Side-chain swaps in a minibinder against a DUF1349 protein

The target was a DUF1349-domain-containing protein from Leotiomycetes.

Target sequence: MSRLAFNSSTTSPPPPPSSTSFKLIAQPKTDIWRKVGPPEVSRFNAPILYKKITLSSFQRMRVTVSANWDTLYDQGGLILVIPQPDGTKKWVKSQIEFFQDEPFISTVSADRGADMSLLQTELKGERKNEVTLEFRKEHNALWVYVVDGEKRVPIREVTWVFGGGEDQDCWVGVFAARPGIDAQDKNRGLAVDFKGFELDVM

Starting binder sequence: RRRRIGLDDLDDKWYLDQDVSGVSAADRFEQAYSIVMAAAADDPTDAELLEFAREMGRQFALSPEDLARLQAESLRKYRERR

Computed backbone of the complex, before any changes:
């Protein structure tokens, strides 16, 4: 696993969220997943672009994510990671996830093991490959929303995220994954586009 | 007091953790370029673009020819989206 660091070069106040998109390219056989087992499964090899914060400072983040999803379990979206002293990680991710030849909206919470919900979105006609997702801290819990214009549709509450110590480190950002393989080109990765990323801290 | 942090925040680092096994140099360059350009508050200067190219050439072990080609392709795509 390699790590690159990026610094802002601006000296002015942060501008409004950019409409310019960026991408993550996920190789085949990449995932973020954990099963308690037997057999135990622990996968955390998908690309993640993130900022390090103190967990207690987290208030909100959102992103618009899109891709040409075409391989089972193709994923892209938001992730919040809480590294543990023993080297393990707890996390919550929410993404488009390609399943049954359709883009679903998926949220997975991993305290001890991964706990996933999937829902078939009816929010898009011609934009079925794109969603805006938002994490919010509300009443000391993590809430996950699909954003549709001015509306926020709640899809998940995760109650354990903020129950630890005040000084825990937290990684927050975006990720992409291609757990499967394109049978026609086994090395073809998944390019996932992100735009409109916002992160609010206190 | 709440603060909005964008990809282009002044004093903050953004990290990309990625297993680069099997990732082509072209894909690694295109990805890094898109992140840097999305984070830029203003269009980068020629000096900033040259420093980006040197850094990526070093990190990805690119030949000067490949680096020049990838940089030109990425710049063209960036300008087309503007």
């Amino acid at each position: 696993m390699s790590r690159l660091a990026f610094n802002s070069s601006t000296t002015s106040p942060p501008p409004p969220p950019s409409s310019t998109s960026f991408k993550l390219i996920a190789q085949p056989k990449t995932d973020i997943w954990r099963k308690v087992g037997p057999p135990e499964v622990s996968r955390f090899n998908a690309p993640i672009l993130y900022k390090k914060i103190t967990l207690s400072s987290f208030q909100r983040m959102r992103v618009t994510v899109s891709a040409n999803w075409d391989t089972l379990y193709d994923q892209g979206g938001l992730i919040l990671v809480i590294p543990q002293p023993d080297g393990t990680k707890k996390w919550v991710k929410s993404q488009i996830e390609f399943f049954q030849d359709e883009p679903f909206i998926s949220t997975v919470s991993a305290d001890r093991g991964a706990d996933m919900s999937l829902l078939q979105t009816e929010l898009k006609g011609e934009r079925k490959n794109e969603v805006t997702l938002e994490f919010r801290k509300e009443h000391n819990a993590l809430w996950v929303y699909v954003v549709d214009g001015e509306k926020r549709v709640p899809i998940r509450e995760v109650t354990w995220v903020f129950g630890g110590g005040e000084d825990q480190d937290c990684w927050v950002g975006v990720f992409a994954a291609r757990p499967g393989i394109d049978a026609q080109d086994k090395n073809r990765g998944l390019a996932v586009d992100f735009k409109g990323f916002e992160l609010d801290v206190m | 007091r709440r603060r909005r942090i964008g990809l282009d925040d002044l004093d903050d680092k953004w990290y990309l953790d990625q297993d680069v096994s099997g990732v082509s140099a072209a894909d690694r360059f295109e990805q890094a370029y898109s992140i840097v350009m999305a984070a830029a508050a203003d269009d980068p200067t020629d000096a900033e673009l040259l420093e980006f190219a040197r850094e990526m050439g070093r990190q990805f072990a690119l030949s000067p020819e490949d680096l020049a080609r990838l940089q030109a392709e990425s710049l063209r795509k960036y300008r087309e989206r503007r």

All structures and effects on binding described here were computed, and none was measured.

The first variant, with the binder swaps Q31N and A41S, was predicted to bind far worse than the starting sequence and was dropped. Q31, in the binder's first helix, had rested against target L24 and I25 and hydrogen-bonded to the I25 backbone, while binder A41 had no steady contact. The variant could not be placed reliably on the target. Asparagine is one carbon shorter than glutamine and may have fallen short of that backbone, though neither swap was tested alone.

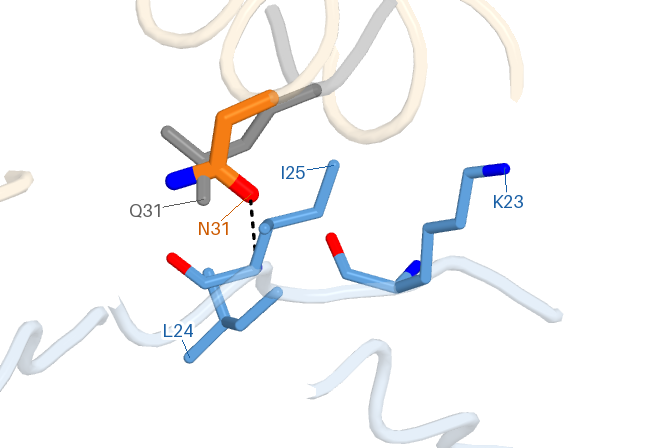
Binder swap Q31N beside target K23, L24 and I25, with the old side chain gray, the new one orange and target residues blue. These views use one predicted model apiece and draw its polar contacts as dashes; the text follows the consensus of the predictions, so the two can differ.

With R3L and D12W, the complex was likely far looser than with the parent sequence, the best design so far. Binder R3 had paired backbone to backbone with target V201, and binder D12 had formed a salt bridge with target K51. No dependable pose emerged, but tryptophan could not have supplied that pairing of charges.

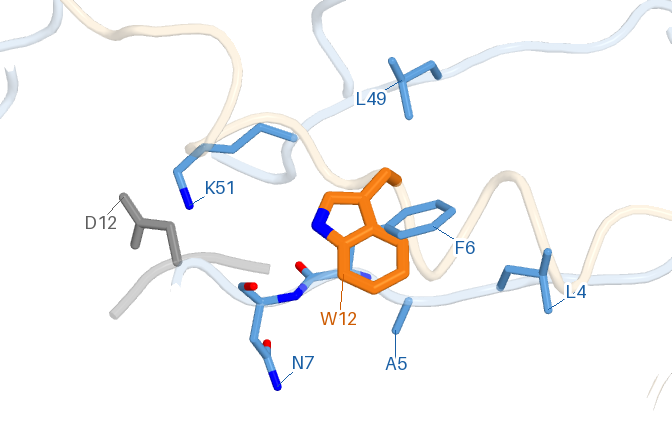
Binder swap D12W, laid onto the parent's pose, near target F6, L49 and K51.

In the D19T, V23H and D27L variant, the modelled bond with the target was much weaker than in the parent sequence. Binder V23 had leaned on target Q27 and binder D27 on target I25, whereas D19 had no regular partner. Larger side chains may have fitted poorly here, but the variant's position was too uncertain to tell.

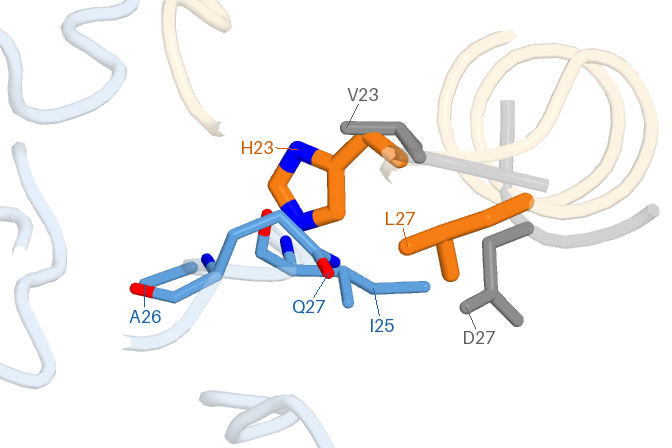
Binder swaps V23H and D27L, laid onto the parent's pose, beside target I25, A26 and Q27.

Together, R3V, L16I and Q31V made the binder far superior to the parent sequence in predicted binding, and all were carried forward. The binder's first strand slid along the target: V3 now paired with the backbone of target L199 and packed against K51, L199 and V201, while binder R1 took over the bond to V201. Binder R2 gained a salt bridge to target E198, and D12 lost its bridge to target K51. Binder I16 kept target L49 but left F6, and binder V31 lay against target K23, L24 and I25 without glutamine's hydrogen bond. Valine suits strands and nonpolar surfaces, which may have favored the new alignment, but no swap could be credited alone.

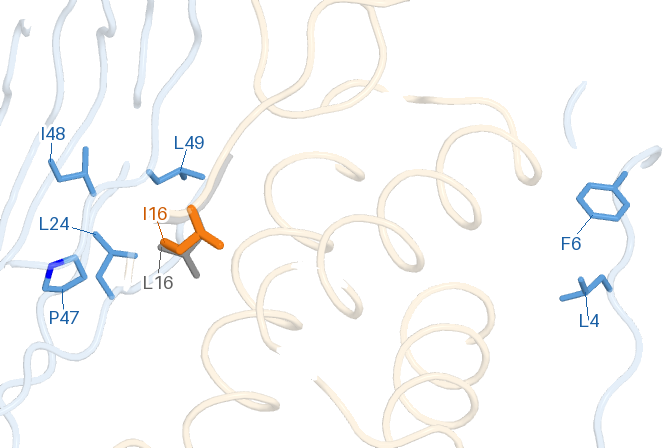
Binder swap L16I among target F6, L24, I48 and L49.

The binder with W14Q and E30D was a much weaker predicted hit than the new parent sequence. Binder W14 had covered target L49, Y50, K51 and F197, whereas glutamine only grazed Y50. The shorter D30 lost the salt bridge to target K23, and in the shifted pose binder Y15 lost its backbone bond to target Y50. Reduced nonpolar cover and reduced reach probably both mattered.

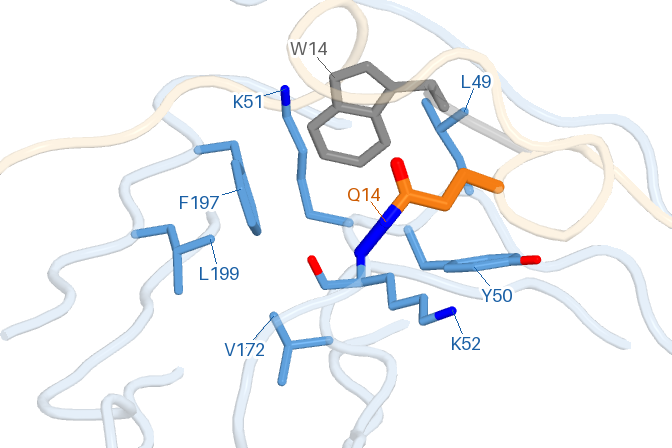
Binder swap W14Q beside target L49, Y50, K51 and F197.

The V3R and W14F variant was computed to bind far worse than the parent sequence and was discarded. Phenylalanine kept target L49 and K51 but lost Y50 and F197. The first strand also moved, with binder R3 replacing R1 as the backbone partner of target V201. Either the smaller ring or the realignment could have been responsible.

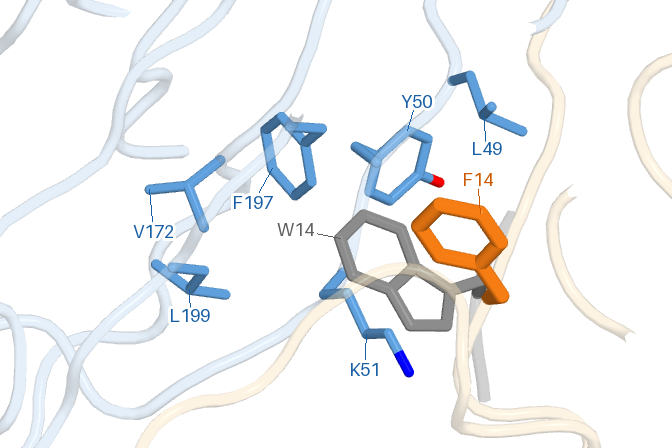
Binder swap W14F near target L49, Y50, K51 and F197.

The complex bearing D8G and V31Q was likely tighter than the parent's, and this variant became the parent sequence. Binder Q31 regained its hydrogen bond to the backbone of target I25, which valine's side chain cannot make. As the pose shifted, binder V3 paired with target V201 and binder R4 gained a salt bridge to target D200, though it also neared the like charge of target R60, and binder R2 lost target E198. Position 8 had no steady contact before or after, so any help from glycine presumably came through the loop's flexibility.

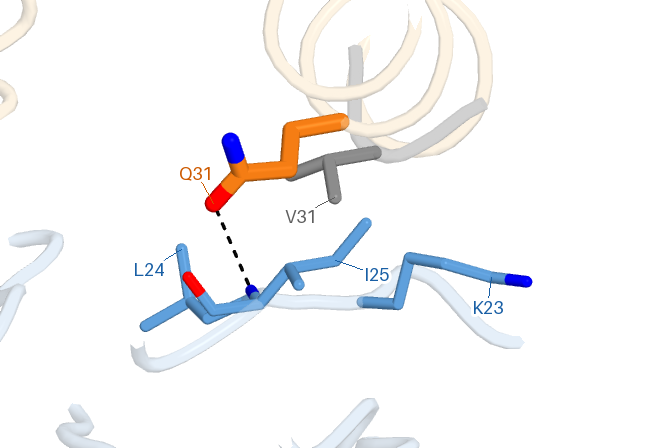
Binder swap V31Q beside target K23, L24 and I25.

In the G6H and D17L variant, predicted binding was far weaker than in the parent sequence. Binder L17 kept the backbone bond to target I48 and the contact with W171, and added F44, while position 6 remained without a steady partner. These local contacts did not explain the loss. Elsewhere, however, the pose moved, separating binder R2 from target D200 and breaking the bond between binder V3 and target V201.

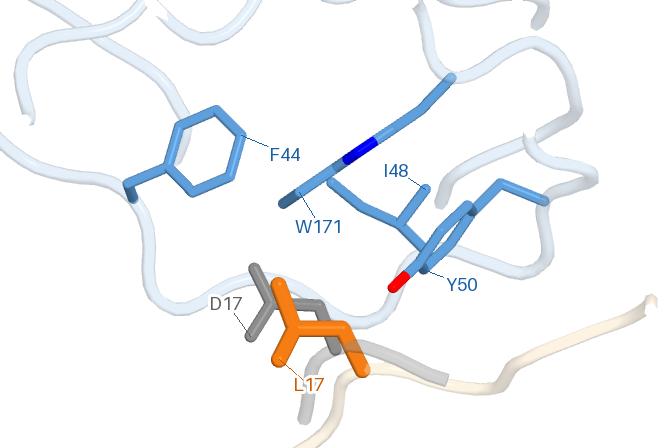
Binder swap D17L among target F44, I48, Y50 and W171.

In terms of binding, V3F and D27P were expected to make the binder far inferior to the parent sequence. Binder V3 had bonded to the backbone of target V201, and binder D27 had rested on target I25. The variant had no trustworthy pose. Proline lacks a backbone amide hydrogen and may have disturbed the first helix, although the bulky phenylalanine was also a suspect.

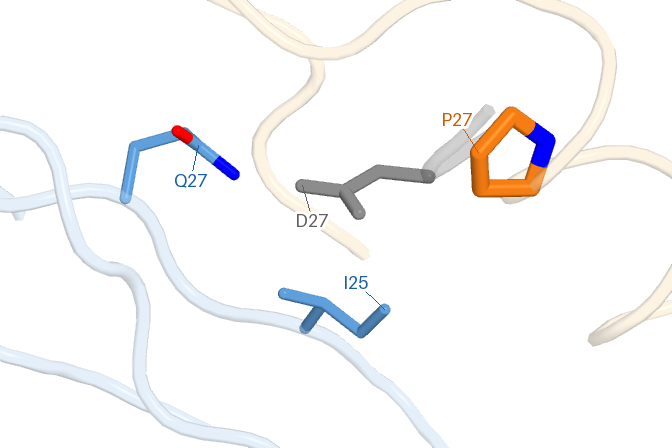
Binder swap D27P, laid onto the parent's pose, near target I25 and Q27.

The binder with L7F, I16M and E30L was modelled as a much weaker hit than the parent sequence. Binder L7 had packed against target F22, but F7 merely brushed target L49. Binder M16 made only glancing contacts where I16 had sat on L49, and binder L30 lost target I25 and the salt bridge to K23. Nonpolar character alone was apparently no substitute for matching shape and charge.

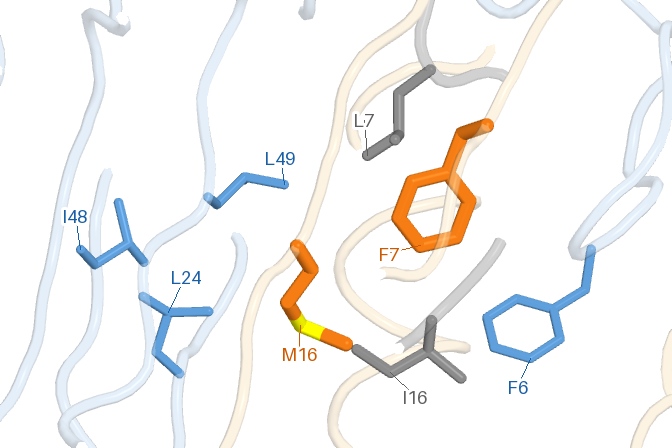
Binder swaps L7F and I16M near target F6, L24, I48 and L49, with the old binder laid onto the new pose.

The Y15H, D17N and A41P variant was set aside, with predicted binding far below the parent's. Binder H15 still met target Y50 and K52, and binder N17 still met target I48 and W171, so the edited sites' contacts offered no explanation. P41 had no steady target contact but may have distorted its helix. The pose shifted, and binder V3 lost its backbone bond to target V201.

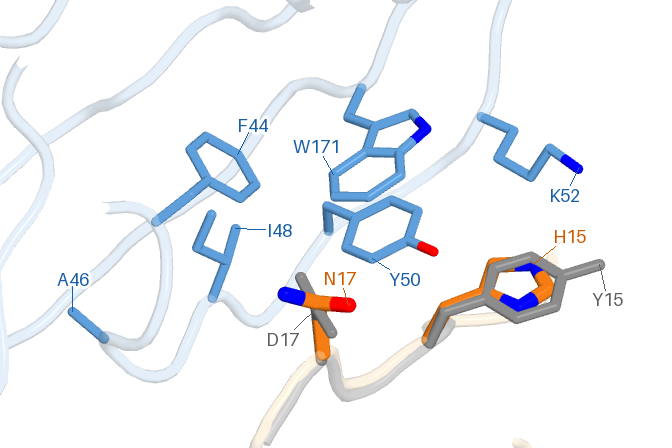
Binder swaps D17N and Y15H beside target I48, Y50, K52 and W171.

With V3R and W14L, the complex was likely tighter than with the parent sequence, and both swaps were carried forward. Binder R3 kept the backbone bond to target V201 and added packing against it. Binder L14 held target L49, Y50 and K51 while giving up F197. Binder G6 gained a backbone hydrogen bond to target K51, and binder R4 settled against target D200. V3R had fared badly alongside W14F, so leucine may have fitted better than phenylalanine, but the parents differed and the comparison was not clean.

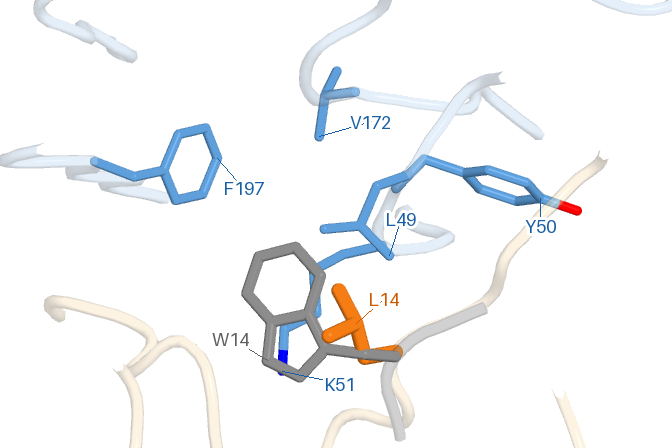
Binder swap W14L beside target L49, Y50, K51 and F197.

In the R2N and D12L variant, the computed bond with the target was far weaker than in the updated parent sequence. Binder R2 had formed a salt bridge with target D200 despite the nearby positive charge of target R136, and the backbone of binder D12 had bonded to target K51. No reliable placement was found. Neutral asparagine could not have kept the bridge, and leucine may have unsettled the loop.

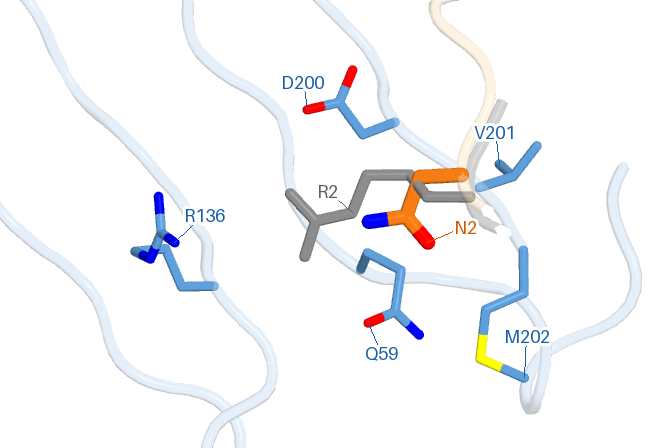
Binder swap R2N near target R136, D200 and M202.

The swaps L14D, Q31F and E48W left the binder far inferior to the parent sequence in predicted binding, with no well-defined pose. Aspartate put a charge where binder L14 had covered target L49, Y50 and K51, and phenylalanine could not replace the hydrogen bond from binder Q31 to target I25. Both were plausible costs, whereas binder E48 had no steady contact to lose.

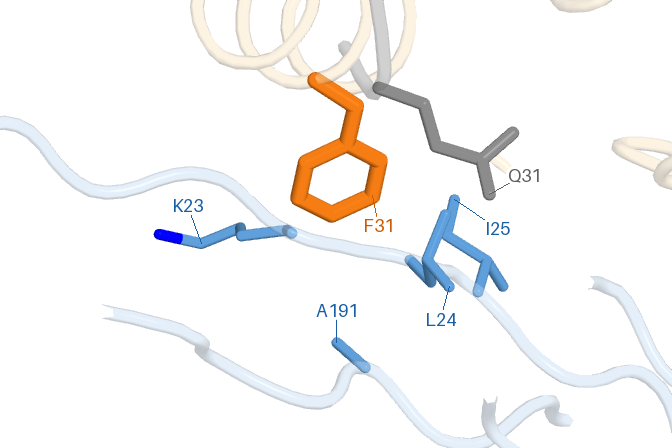
Binder swap Q31F beside target K23, L24 and I25.

The binder with Y15G, D42L and D43L was a weaker predicted hit than the parent sequence. Binder G15 kept the backbone bond to target Y50 but had no side chain to lay across Y50 and K52. Binder L42 only skimmed target L4, and L43 found no lasting partner. The backbone bonds from binder G6, L7 and D12 to target K51 disappeared, and new ones from binder D9 to K51 and binder K13 to K52 apparently did not compensate.

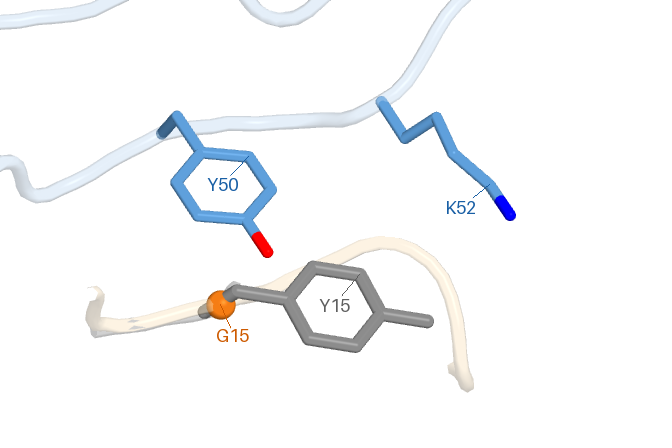
Binder swap Y15G beside target Y50 and K52.

The R3K, A38S and A41K variant was predicted to bind far worse than the parent sequence and was dropped. Binder K3 retained the backbone bond to target V201 but not the packing. Binder S38 still touched target F22, bringing a polar hydroxyl to a nonpolar contact, and K41 had no steady partner. The pose shifted, and binder L14 left target Y50. These modest changes did not fully explain so large a loss.

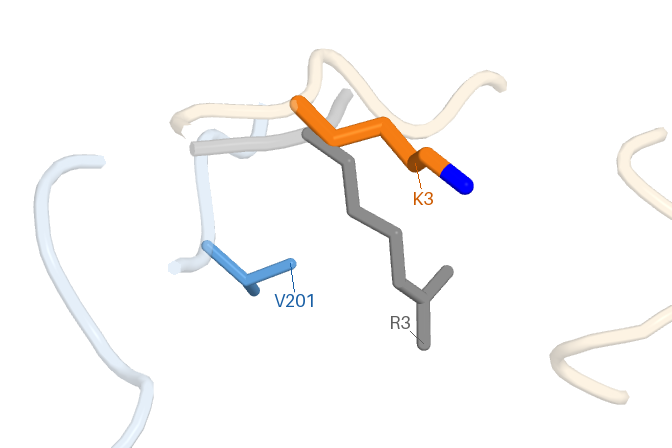
Binder swap R3K beside target V201.

The complex bearing R4Y and S34M was likely far looser than the parent's. Binder R4 had formed salt bridges with target E198 and D200, and binder S34 had sat against target F22 while hydrogen-bonding to the K23 backbone. The variant's pose remained unresolved, but tyrosine lacks arginine's charge and methionine lacks serine's small hydroxyl, so both sites probably suffered.

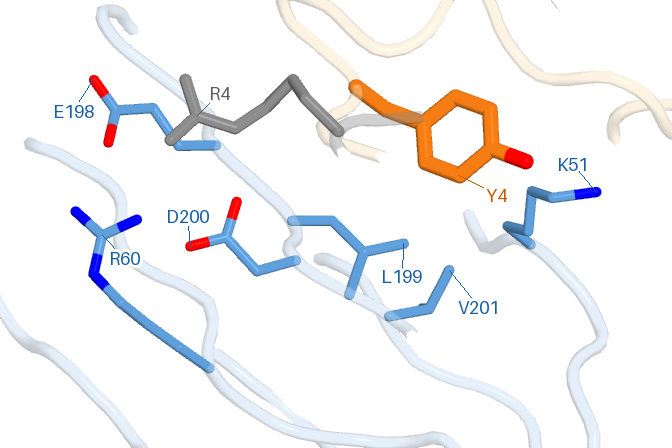
Binder swap R4Y near target R60, E198 and D200.

For binding the target, R1I and K13L were predicted to make the binder far inferior to the parent sequence. Binder R1 had only brushed target V201 and M202, and binder K13 had lightly touched target Y50, K51 and K52. The variant could not be positioned with confidence, and such faint contacts did not account for the result.

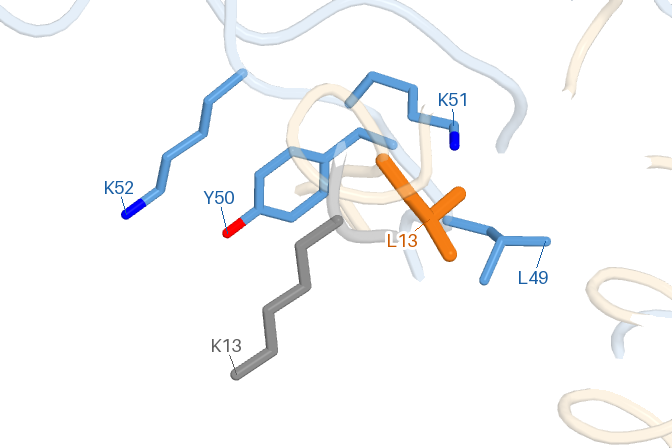
Binder swap K13L, laid onto the parent's pose, near target Y50, K51 and K52.

The best design overall was the variant produced by V3R and W14L. Because positions 3 and 31 had returned to their starting residues, it differed from the start only by D8G, W14L and L16I. It was predicted to bind far better than the start, with a confidently modelled interface.

Final binder sequence: RRRRIGLGDLDDKLYIDQDVSGVSAADRFEQAYSIVMAAAADDPTDAELLEFAREMGRQFALSPEDLARLQAESLRKYRERR

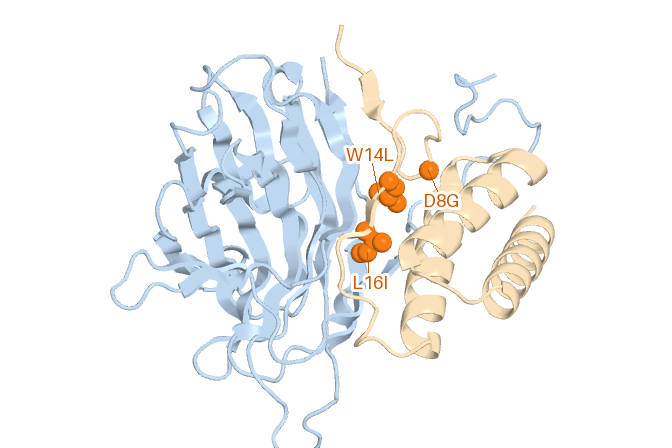
The whole final complex, with the target pale blue, the binder pale orange and the side chains that differ from the start as orange spheres.

The predictions favored a binder that paired its backbone with the target's strands, through binder positions 3 and 5 at target V201 and L199, and positions 15 and 17 at target Y50 and I48. They favored arginines at binder positions 2 and 4, facing the acidic patch of target E198 and D200. Around target L49 to K52, the preferred binder had leucine at 14, tyrosine at 15 and isoleucine at 16, with the preceding loop's backbone bonded to target K51. Along target F22 to I25, it offered glutamate at 30 for target K23, glutamine at 31 and serine at 34 for the target backbone, and nonpolar L7, I35 and A38 for target F22.

The predictions disfavored variants that removed those charges, put a polar residue at binder position 14, stripped the ring from 15, shortened the acid at 30, enlarged 34 or introduced proline into the first helix. Variants that replaced polar loop residues with hydrophobic ones also fared poorly. Since every variant combined swaps, these preferences remained inferences about individual positions.